# Mutating a minibinder against a MaoC-like domain-containing protein

The target was a MaoC-like domain-containing protein from Alphaproteobacteria.

Target sequence: MPYFEDMNIGDRRELGSFTFTPEGIKAFAAKFDPQPFHLDEEAGRHSVFGGLAASGWHVAATYMRLTVASFQREAAELAARGEKPIVSGPSPGFRELKWLKPVLAGDTLTYVSEITSKRPLESRPQFGFVGFYNTGVNQRGELAFSFMGSVFAARRPIS

Starting binder sequence: SYFSLRAFYQFPDADKGFELFFDLYQAKEMGFTDEEVMEIEEKAMKKFKETGDPEEAIKEAKSLI

Computed backbone of the complex, before any changes:
Amino acid sequence: MPYFEDMNIGDRRELGSFTFTPEGIKAFAAKFDPQPFHLDEEAGRHSVFGGLAASGWHVAATYMRLTVASFQREAAELAARGEKPIVSGPSPGFRELKWLKPVLAGDTLTYVSEITSKRPLESRPQFGFVGFYNTGVNQRGELAFSFMGSVFAARRPIS
Amino acid sequence: SYFSLRAFYQFPDADKGFELFFDLYQAKEMGFTDEEVMEIEEKAMKKFKETGDPEEAIKEAKSLI
Repeated sequence: MPYFEDMNIGDRRELGSFTFTPEGIKAFAAKFDPQPFHLDEEAGRHSVFGGLAASGWHVAATYMRLTVASFQREAAELAARGEKPIVSGPSPGFRELKWLKPVLAGDTLTYVSEITSKRPLESRPQFGFVGFYNTGVNQRGELAFSFMGSVFAARRPIS
Repeated sequence: SYFSLRAFYQFPDADKGFELFFDLYQAKEMGFTDEEVMEIEEKAMKKFKETGDPEEAIKEAKSLI
């Protein structure tokens, strides 16, 4: 994660793509969201989804997995240069979580995080507040998943 | 709402990070306050530091919900 000062509104982080396979959909759902239309092709076909559908939480978890992987790659690059990653503060929350289109077996989502706001923090001057619009778009160009995220990004030490 | 990404970055497995996150999210849906969820997460992360085991951290969180 860059310093607050190096983050700009409109900056985009391309997190990657993920294909929701039938096997992966069923495995996730068996653990976290065991509804028939997430576990069985025939049940899915007879549902409002018209097919085996990924849990909305599977879609959200995939966003988070790709985000962590992106930051782990960045940290590994820093470590290879003898540098330490910048430690961020907590995330104060997320808002407006939306599952806008079904994600069916065989669908691929491409995930992006875009900075939409930033402001200094008076009460926590070592941090700045950064807001994000996070999306998953399917292979047909349709917005399937979105939420508003945030983080307390570390500020540069004065020197 | 308070939802930390700490477990995602500190656990060796993002799926275990999601599991802790989901337990805390469900606690909020059951009526836990932000302060209660923050305290539960802190206790879970302390257990992770003591054991090195995300499963022990997740068990700690579940025991408090």

All structures and outcomes described here were computed, and remain predictions untested by experiment.

## 1. Phe18Tyr

The binder mutation Phe18Tyr was predicted to impair binding severely. In the starting design, Phe18 projected from helix 2 into a hydrophobic patch formed by target Phe28, Phe32, Trp57 and Ala61. With tyrosine, the binder could not be placed reliably, suggesting that the patch lacked room or a polar partner for the hydroxyl. The starting design remained the reference for comparison.

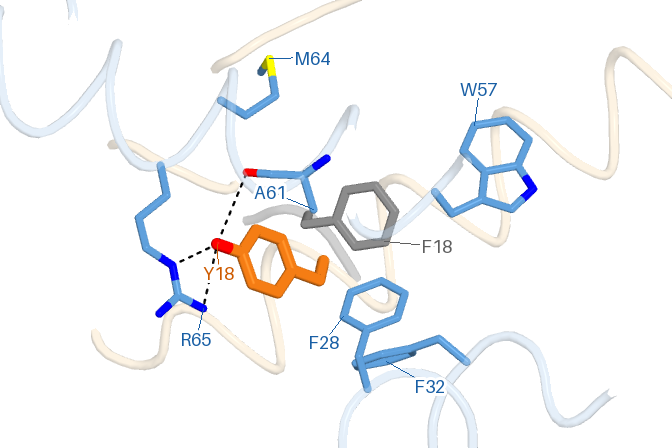
Phe18Tyr, with the old side chain gray, the new one orange, and target residues including Phe28, Phe32, Trp57 and Ala61 blue. Here and below, any dashes link polar atoms that lie close in one sampled model; a bond that most other predictions lack is treated as absent in the text.

## 2. Asp23Ala/Met45Leu

The predicted effect of Asp23Ala/Met45Leu was positive. Neither position, in helices 2 and 3 respectively, engaged the target consistently before or after, so contacts did not explain the gain. Alanine and leucine both suit helices and may have steadied the binder's fold. This variant became the reference.

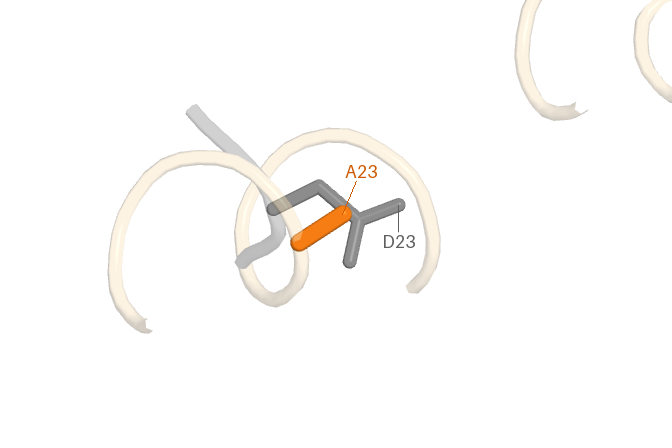
Asp23Ala, with no target residue near enough to be drawn.

## 3. Phe3Leu

Phe3Leu was predicted to improve binding. Phenylalanine in the binder's N-terminal loop had rested against target Phe94, whereas leucine only brushed the target loop at Pro92, Gly93 and Phe94. Such light contacts offered no clear explanation, although a smaller side chain may have let the two loops settle together more easily. Leu3 was carried forward.

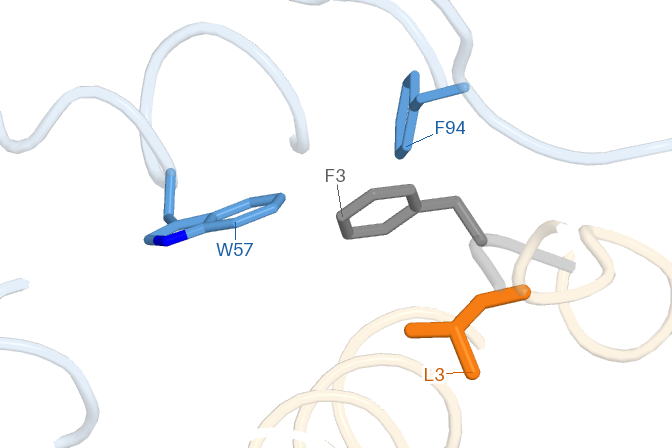
Phe3Leu beside target Trp57 and Phe94.

## 4. Leu3Val/Tyr9Leu/Ala14Leu/Glu19Asp

Leu3Val/Tyr9Leu/Ala14Leu/Glu19Asp had a strongly negative predicted effect and was discarded. In the reference, binder Tyr9 in helix 1 lay against target Met64, Val68 and Ser91. On helix 2, Ala14 fitted against target Arg65 and Val68, and Glu19 formed a salt bridge with target Lys31. The variant gave no dependable complex. Loss of the aromatic ring, crowding at position 14 or the shorter reach of aspartate could each have contributed, as could valine in the loop.

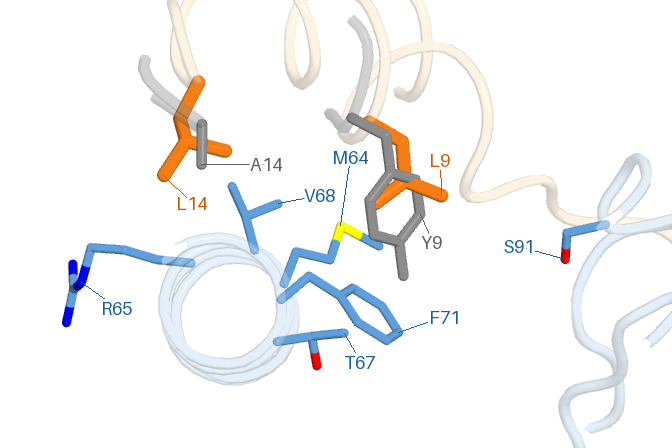
Tyr9Leu and Ala14Leu with target residues including Met64, Arg65, Val68 and Ser91.

## 5. Gln10Glu

Gln10Glu left predicted binding essentially unchanged. This helix 1 position made no lasting target contact as either amide or acid, which probably explained why the added charge mattered little. The reference was retained.

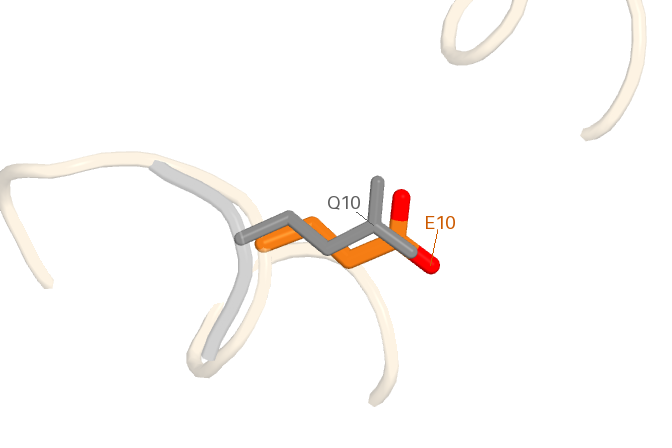
Gln10Glu, with no target residue within drawing range.

## 6. Gln10Glu/Phe11Met/Phe48Tyr/Glu60Leu

For Gln10Glu/Phe11Met/Phe48Tyr/Glu60Leu, the predicted effect was neutral. None of these residues, spread over helices 1, 3 and 4, held a contact with the target in either form. Elsewhere, the backbone of binder Pro12 gained a hydrogen bond to target Gln72, without evident net benefit. The variant was not adopted.

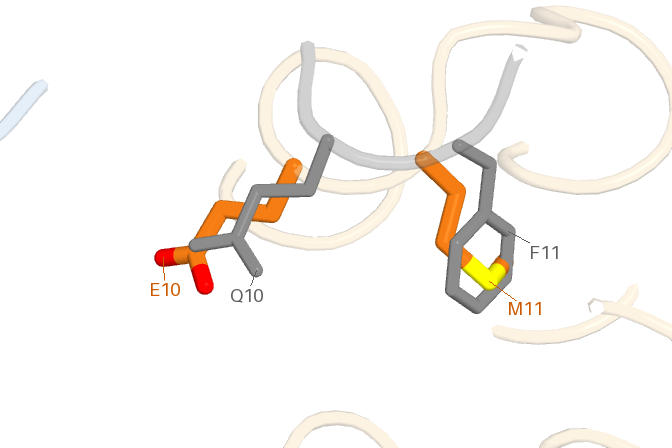
Gln10Glu and Phe11Met, with no target residue close enough to show.

## 7. Phe21Tyr

Phe21Tyr was predicted neither to improve nor to impair binding. Both rings reached from helix 2 to target Trp57 and Phe94, so this site apparently accommodated a hydroxyl where position 18 had not. Binder Lys16 also came near the similarly charged target Lys31. The reference kept phenylalanine.

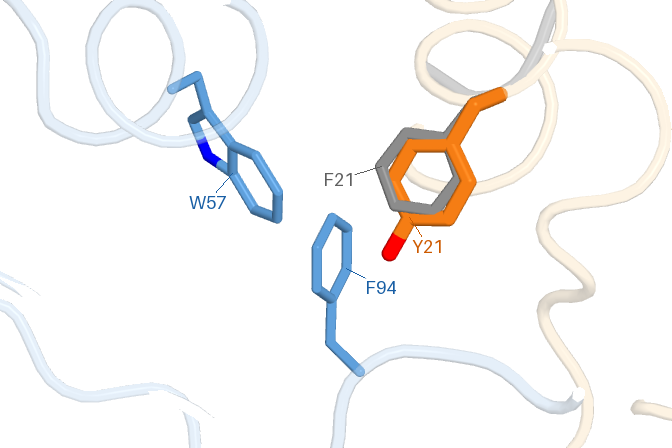
Phe21Tyr alongside target Trp57 and Phe94.

## 8. Ala14Ser/Asp15Glu/Phe22Asn/Tyr25Phe

Ala14Ser/Asp15Glu/Phe22Asn/Tyr25Phe was predicted to impair binding greatly and was dropped. All four sites lay on the contact face of helix 2. Next to Ala14, binder Asp15 had formed a salt bridge with target Arg65, while binder Phe22 had met target Phe32 and Trp57, and binder Tyr25 had leaned on the same tryptophan. No reliable arrangement emerged for the variant. Placing a small, polar asparagine against aromatic rings was a plausible cause, but it was not tested separately.

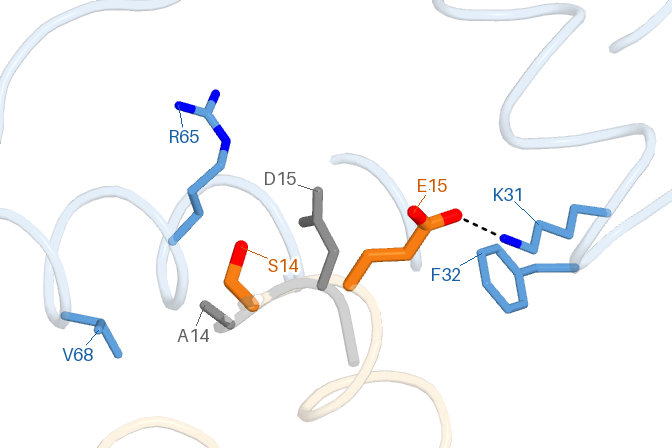
Ala14Ser and Asp15Glu with target Lys31, Phe32, Arg65 and Val68.

## 9. Phe48Tyr/Glu60Leu

Predicted binding stayed about level with Phe48Tyr/Glu60Leu. As in variant 6, adding a hydroxyl on helix 3 and removing a charge on helix 4 neither made nor broke a persistent target contact at those positions. The reference stood.

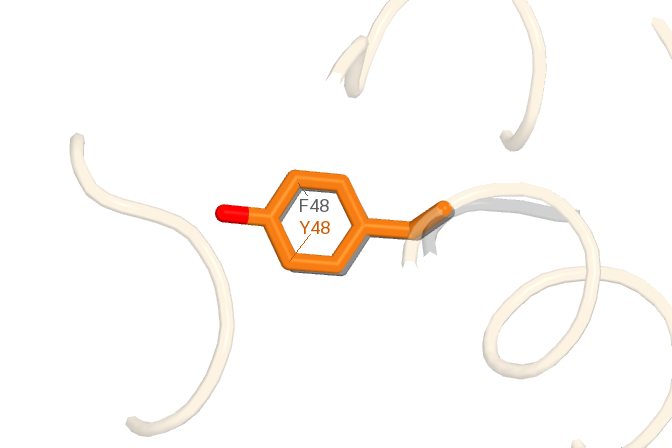
Phe48Tyr, too far from the target for any of its residues to appear.

## 10. Leu3His/Leu5Ile/Ala14Asp/Glu19Gln

The predicted effect of Leu3His/Leu5Ile/Ala14Asp/Glu19Gln was sharply negative, and none of the mutations was kept. In the N-terminal loop, Leu3 had grazed the target and Leu5 had nestled against target Met64, Gly93 and Phe94. Besides reshaping this loop, the variant put a charge at the site facing target Val68 and removed the one paired with target Lys31. Its placement was too uncertain to show which change mattered.

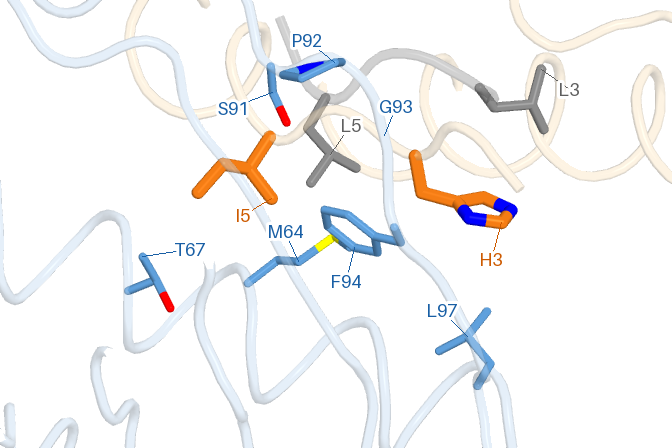
Leu5Ile and Leu3His near target residues including Met64, Pro92, Gly93 and Phe94.

## 11. Glu29Lys/Phe48Tyr

Glu29Lys/Phe48Tyr made no appreciable difference to predicted binding. The charge reversal in helix 2, like the change in helix 3, fell at a position with no sustained target contact before or after. The reference was unchanged.

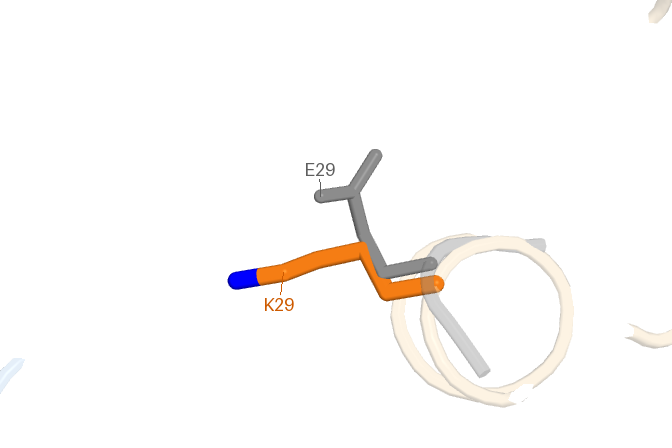
Glu29Lys, with no target residue near enough for inclusion.

## 12. Ala14Glu/Phe18Tyr

Ala14Glu/Phe18Tyr was predicted to impair binding heavily and was set aside. Glutamate at position 14 might in principle have paired with target Arg65, but no trustworthy complex was obtained. Because Phe18Tyr alone had been very damaging, the hydroxyl at the target's aromatic patch could have accounted for the result, leaving the glutamate's own effect unknown.

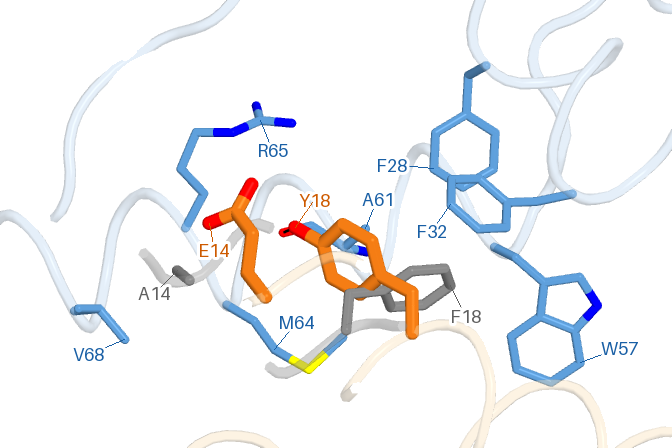
Phe18Tyr and Ala14Glu among target residues including Phe28, Phe32, Trp57, Arg65 and Val68.

## 13. Leu3Thr/Gln10Glu/Pro12Gly/Glu29Lys

Leu3Thr/Gln10Glu/Pro12Gly/Glu29Lys had a positive predicted effect and became the reference. Where leucine had only skimmed the target loop, Thr3 made a backbone-to-backbone hydrogen bond with target Gly93 and also hydrogen-bonded to the backbone of target Phe94. Between helices 1 and 2, the Gly12 backbone hydrogen-bonded to target Gln72, which proline had scarcely reached. Binder Tyr9 also gained contact with target Thr67.

Glu10 and Lys29 made no stable target contacts, and both had appeared in neutral variants, as had a bond to target Gln72. The bonds at Thr3 were therefore a plausible explanation, but no variant isolated their contribution.

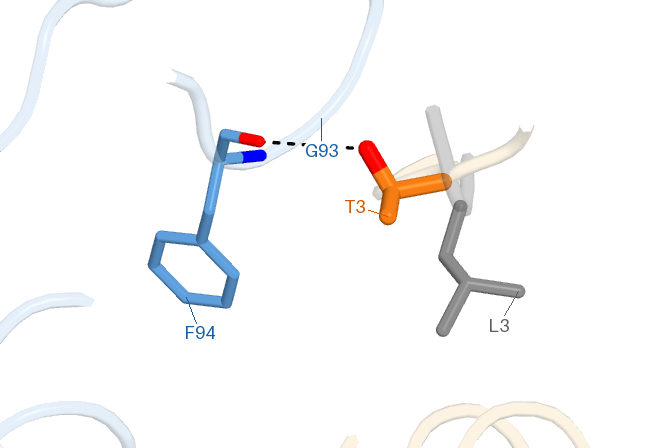
Leu3Thr next to target Gly93 and Phe94.

## 14. Ala14Leu/Asp15Thr/Phe18His/Phe22Leu

A large negative effect was predicted for Ala14Leu/Asp15Thr/Phe18His/Phe22Leu, and the reference was retained. The mutations added bulk beside target Arg65 and Val68, removed the acid paired with that arginine, and replaced the phenylalanines lying on target Phe32 and Trp57 with a polar ring and an aliphatic chain. Any of these might have disrupted the fit of helix 2, and the binder found no well-defined position.

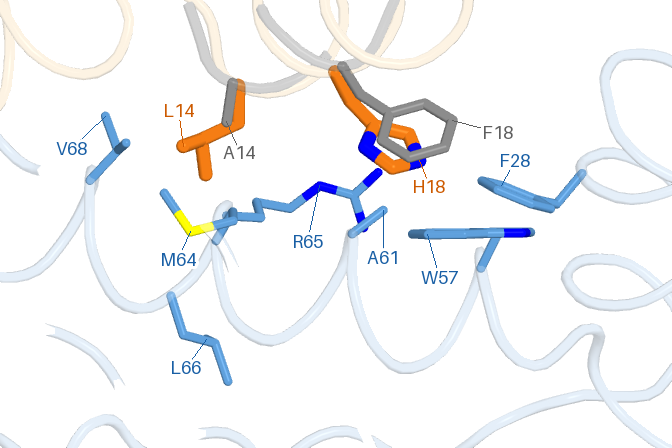
Ala14Leu and Phe18His, superimposed on the reference pose, with target residues including Phe28, Trp57, Arg65 and Val68.

## 15. Glu19Val

Glu19Val was predicted to impair binding substantially. Valine preserved the contact that glutamate had made from helix 2 with target Phe32, but lost the salt bridge to target Lys31. This single mutation suggested that the charge pair was important and that hydrophobic contact alone could not replace it. Glu19 stayed in the reference.

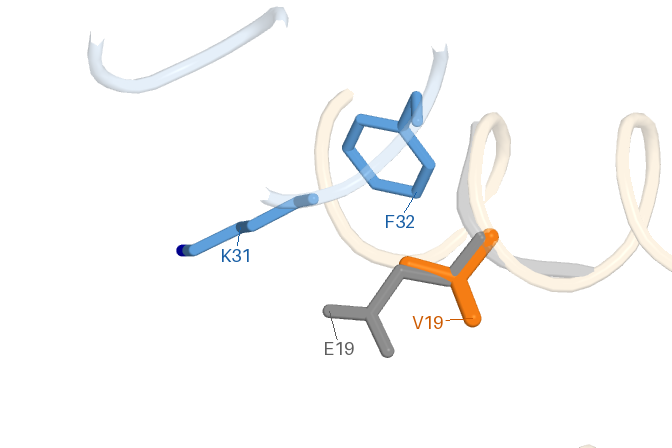
Glu19Val facing target Lys31 and Phe32.

## 16. Ser4His/Ala14Asp/Glu19Tyr/Tyr25Leu

With Ser4His/Ala14Asp/Glu19Tyr/Tyr25Leu, the predicted effect was strongly negative. Binder Ser4, in the N-terminal loop, had made only glancing contact with target Gly93. The other mutations replaced the small alanine beside target Val68, the acid paired with target Lys31 and the ring resting on target Trp57. Given variant 15, losing the salt bridge may have been enough, although no convincing complex was available to inspect. The variant was discarded.

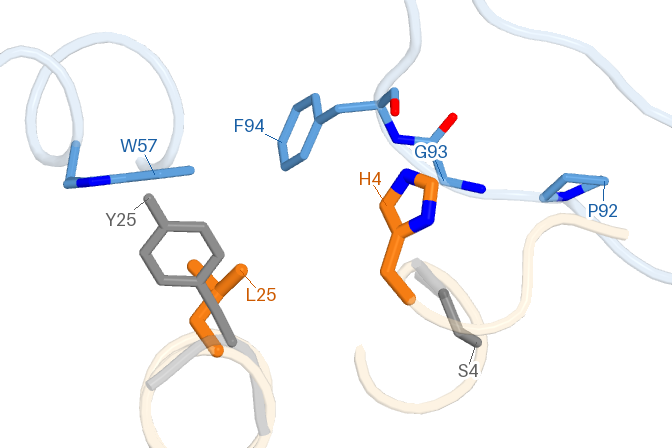
Tyr25Leu and Ser4His, overlaid on the reference pose, with target Trp57, Pro92, Gly93 and Phe94.

## 17. Gly12Pro/Phe18Val

Gly12Pro/Phe18Val was predicted to impair binding severely and was not kept. The binder could no longer be positioned with confidence. Proline replaced the glycine bonded to target Gln72, but earlier references had tolerated it. Valine was thus the likelier cause, probably being too short to fill the patch at target Phe28, Phe32, Trp57 and Ala61.

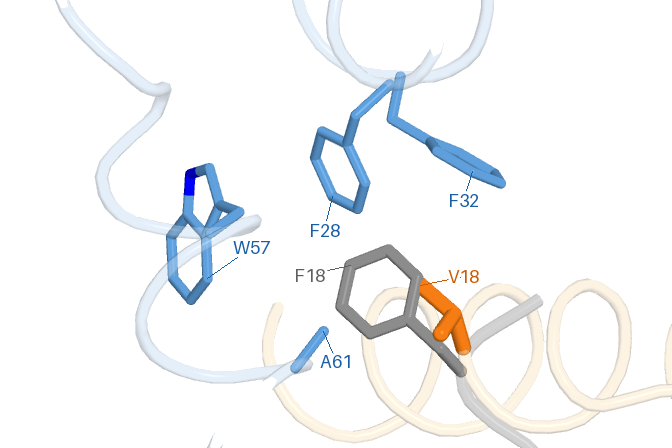
Phe18Val with target Phe28, Phe32, Trp57 and Ala61.

## The final design

Variant 13 was the best overall, with predicted binding far better than that of the starting design. It carried Phe3Thr/Gln10Glu/Pro12Gly/Asp23Ala/Glu29Lys/Met45Leu.

Final binder sequence: SYTSLRAFYEFGDADKGFELFFALYQAKKMGFTDEEVMEIEEKALKKFKETGDPEEAIKEAKSLI

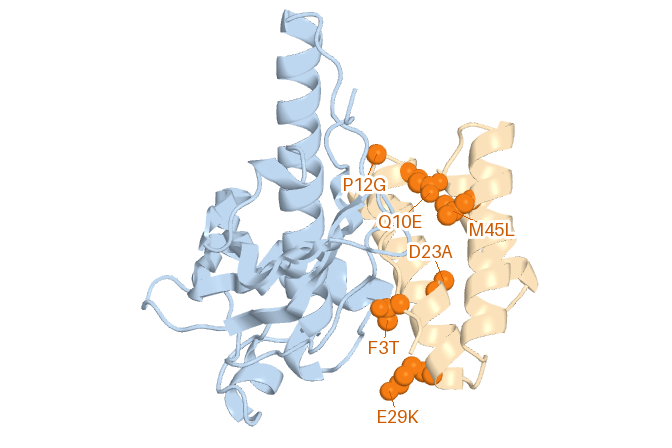
The whole final complex, with the target pale blue, the binder pale orange and side chains that differ from the start as orange spheres.

## What the target wanted from a binder

The predictions favored an aromatic face on helix 2, with binder Phe18, Phe21, Phe22 and Tyr25 gathered around target Trp57. Position 18 called for phenylalanine, whereas position 21 also accepted tyrosine. Alongside, binder Glu19 and Asp15 paired with target Lys31 and Arg65, respectively, though only the glutamate was tested alone. Every variant that enlarged binder Ala14 fared badly, but always with other mutations, so the preference for a small residue there remained an inference.

Binder Leu5, Phe8 and Tyr9 extended the hydrophobic contact around target Met64. At binder position 3, the predictions preferred leucine to phenylalanine, and the best design had a threonine hydrogen-bonded to the target loop's backbone. Mutations away from the interface were mostly neutral, apart from the favorable Asp23Ala/Met45Leu. The changes to avoid, as predicted, were making binder position 18 smaller or more polar, removing the acid at position 19, and replacing several contact residues of helix 2 at once.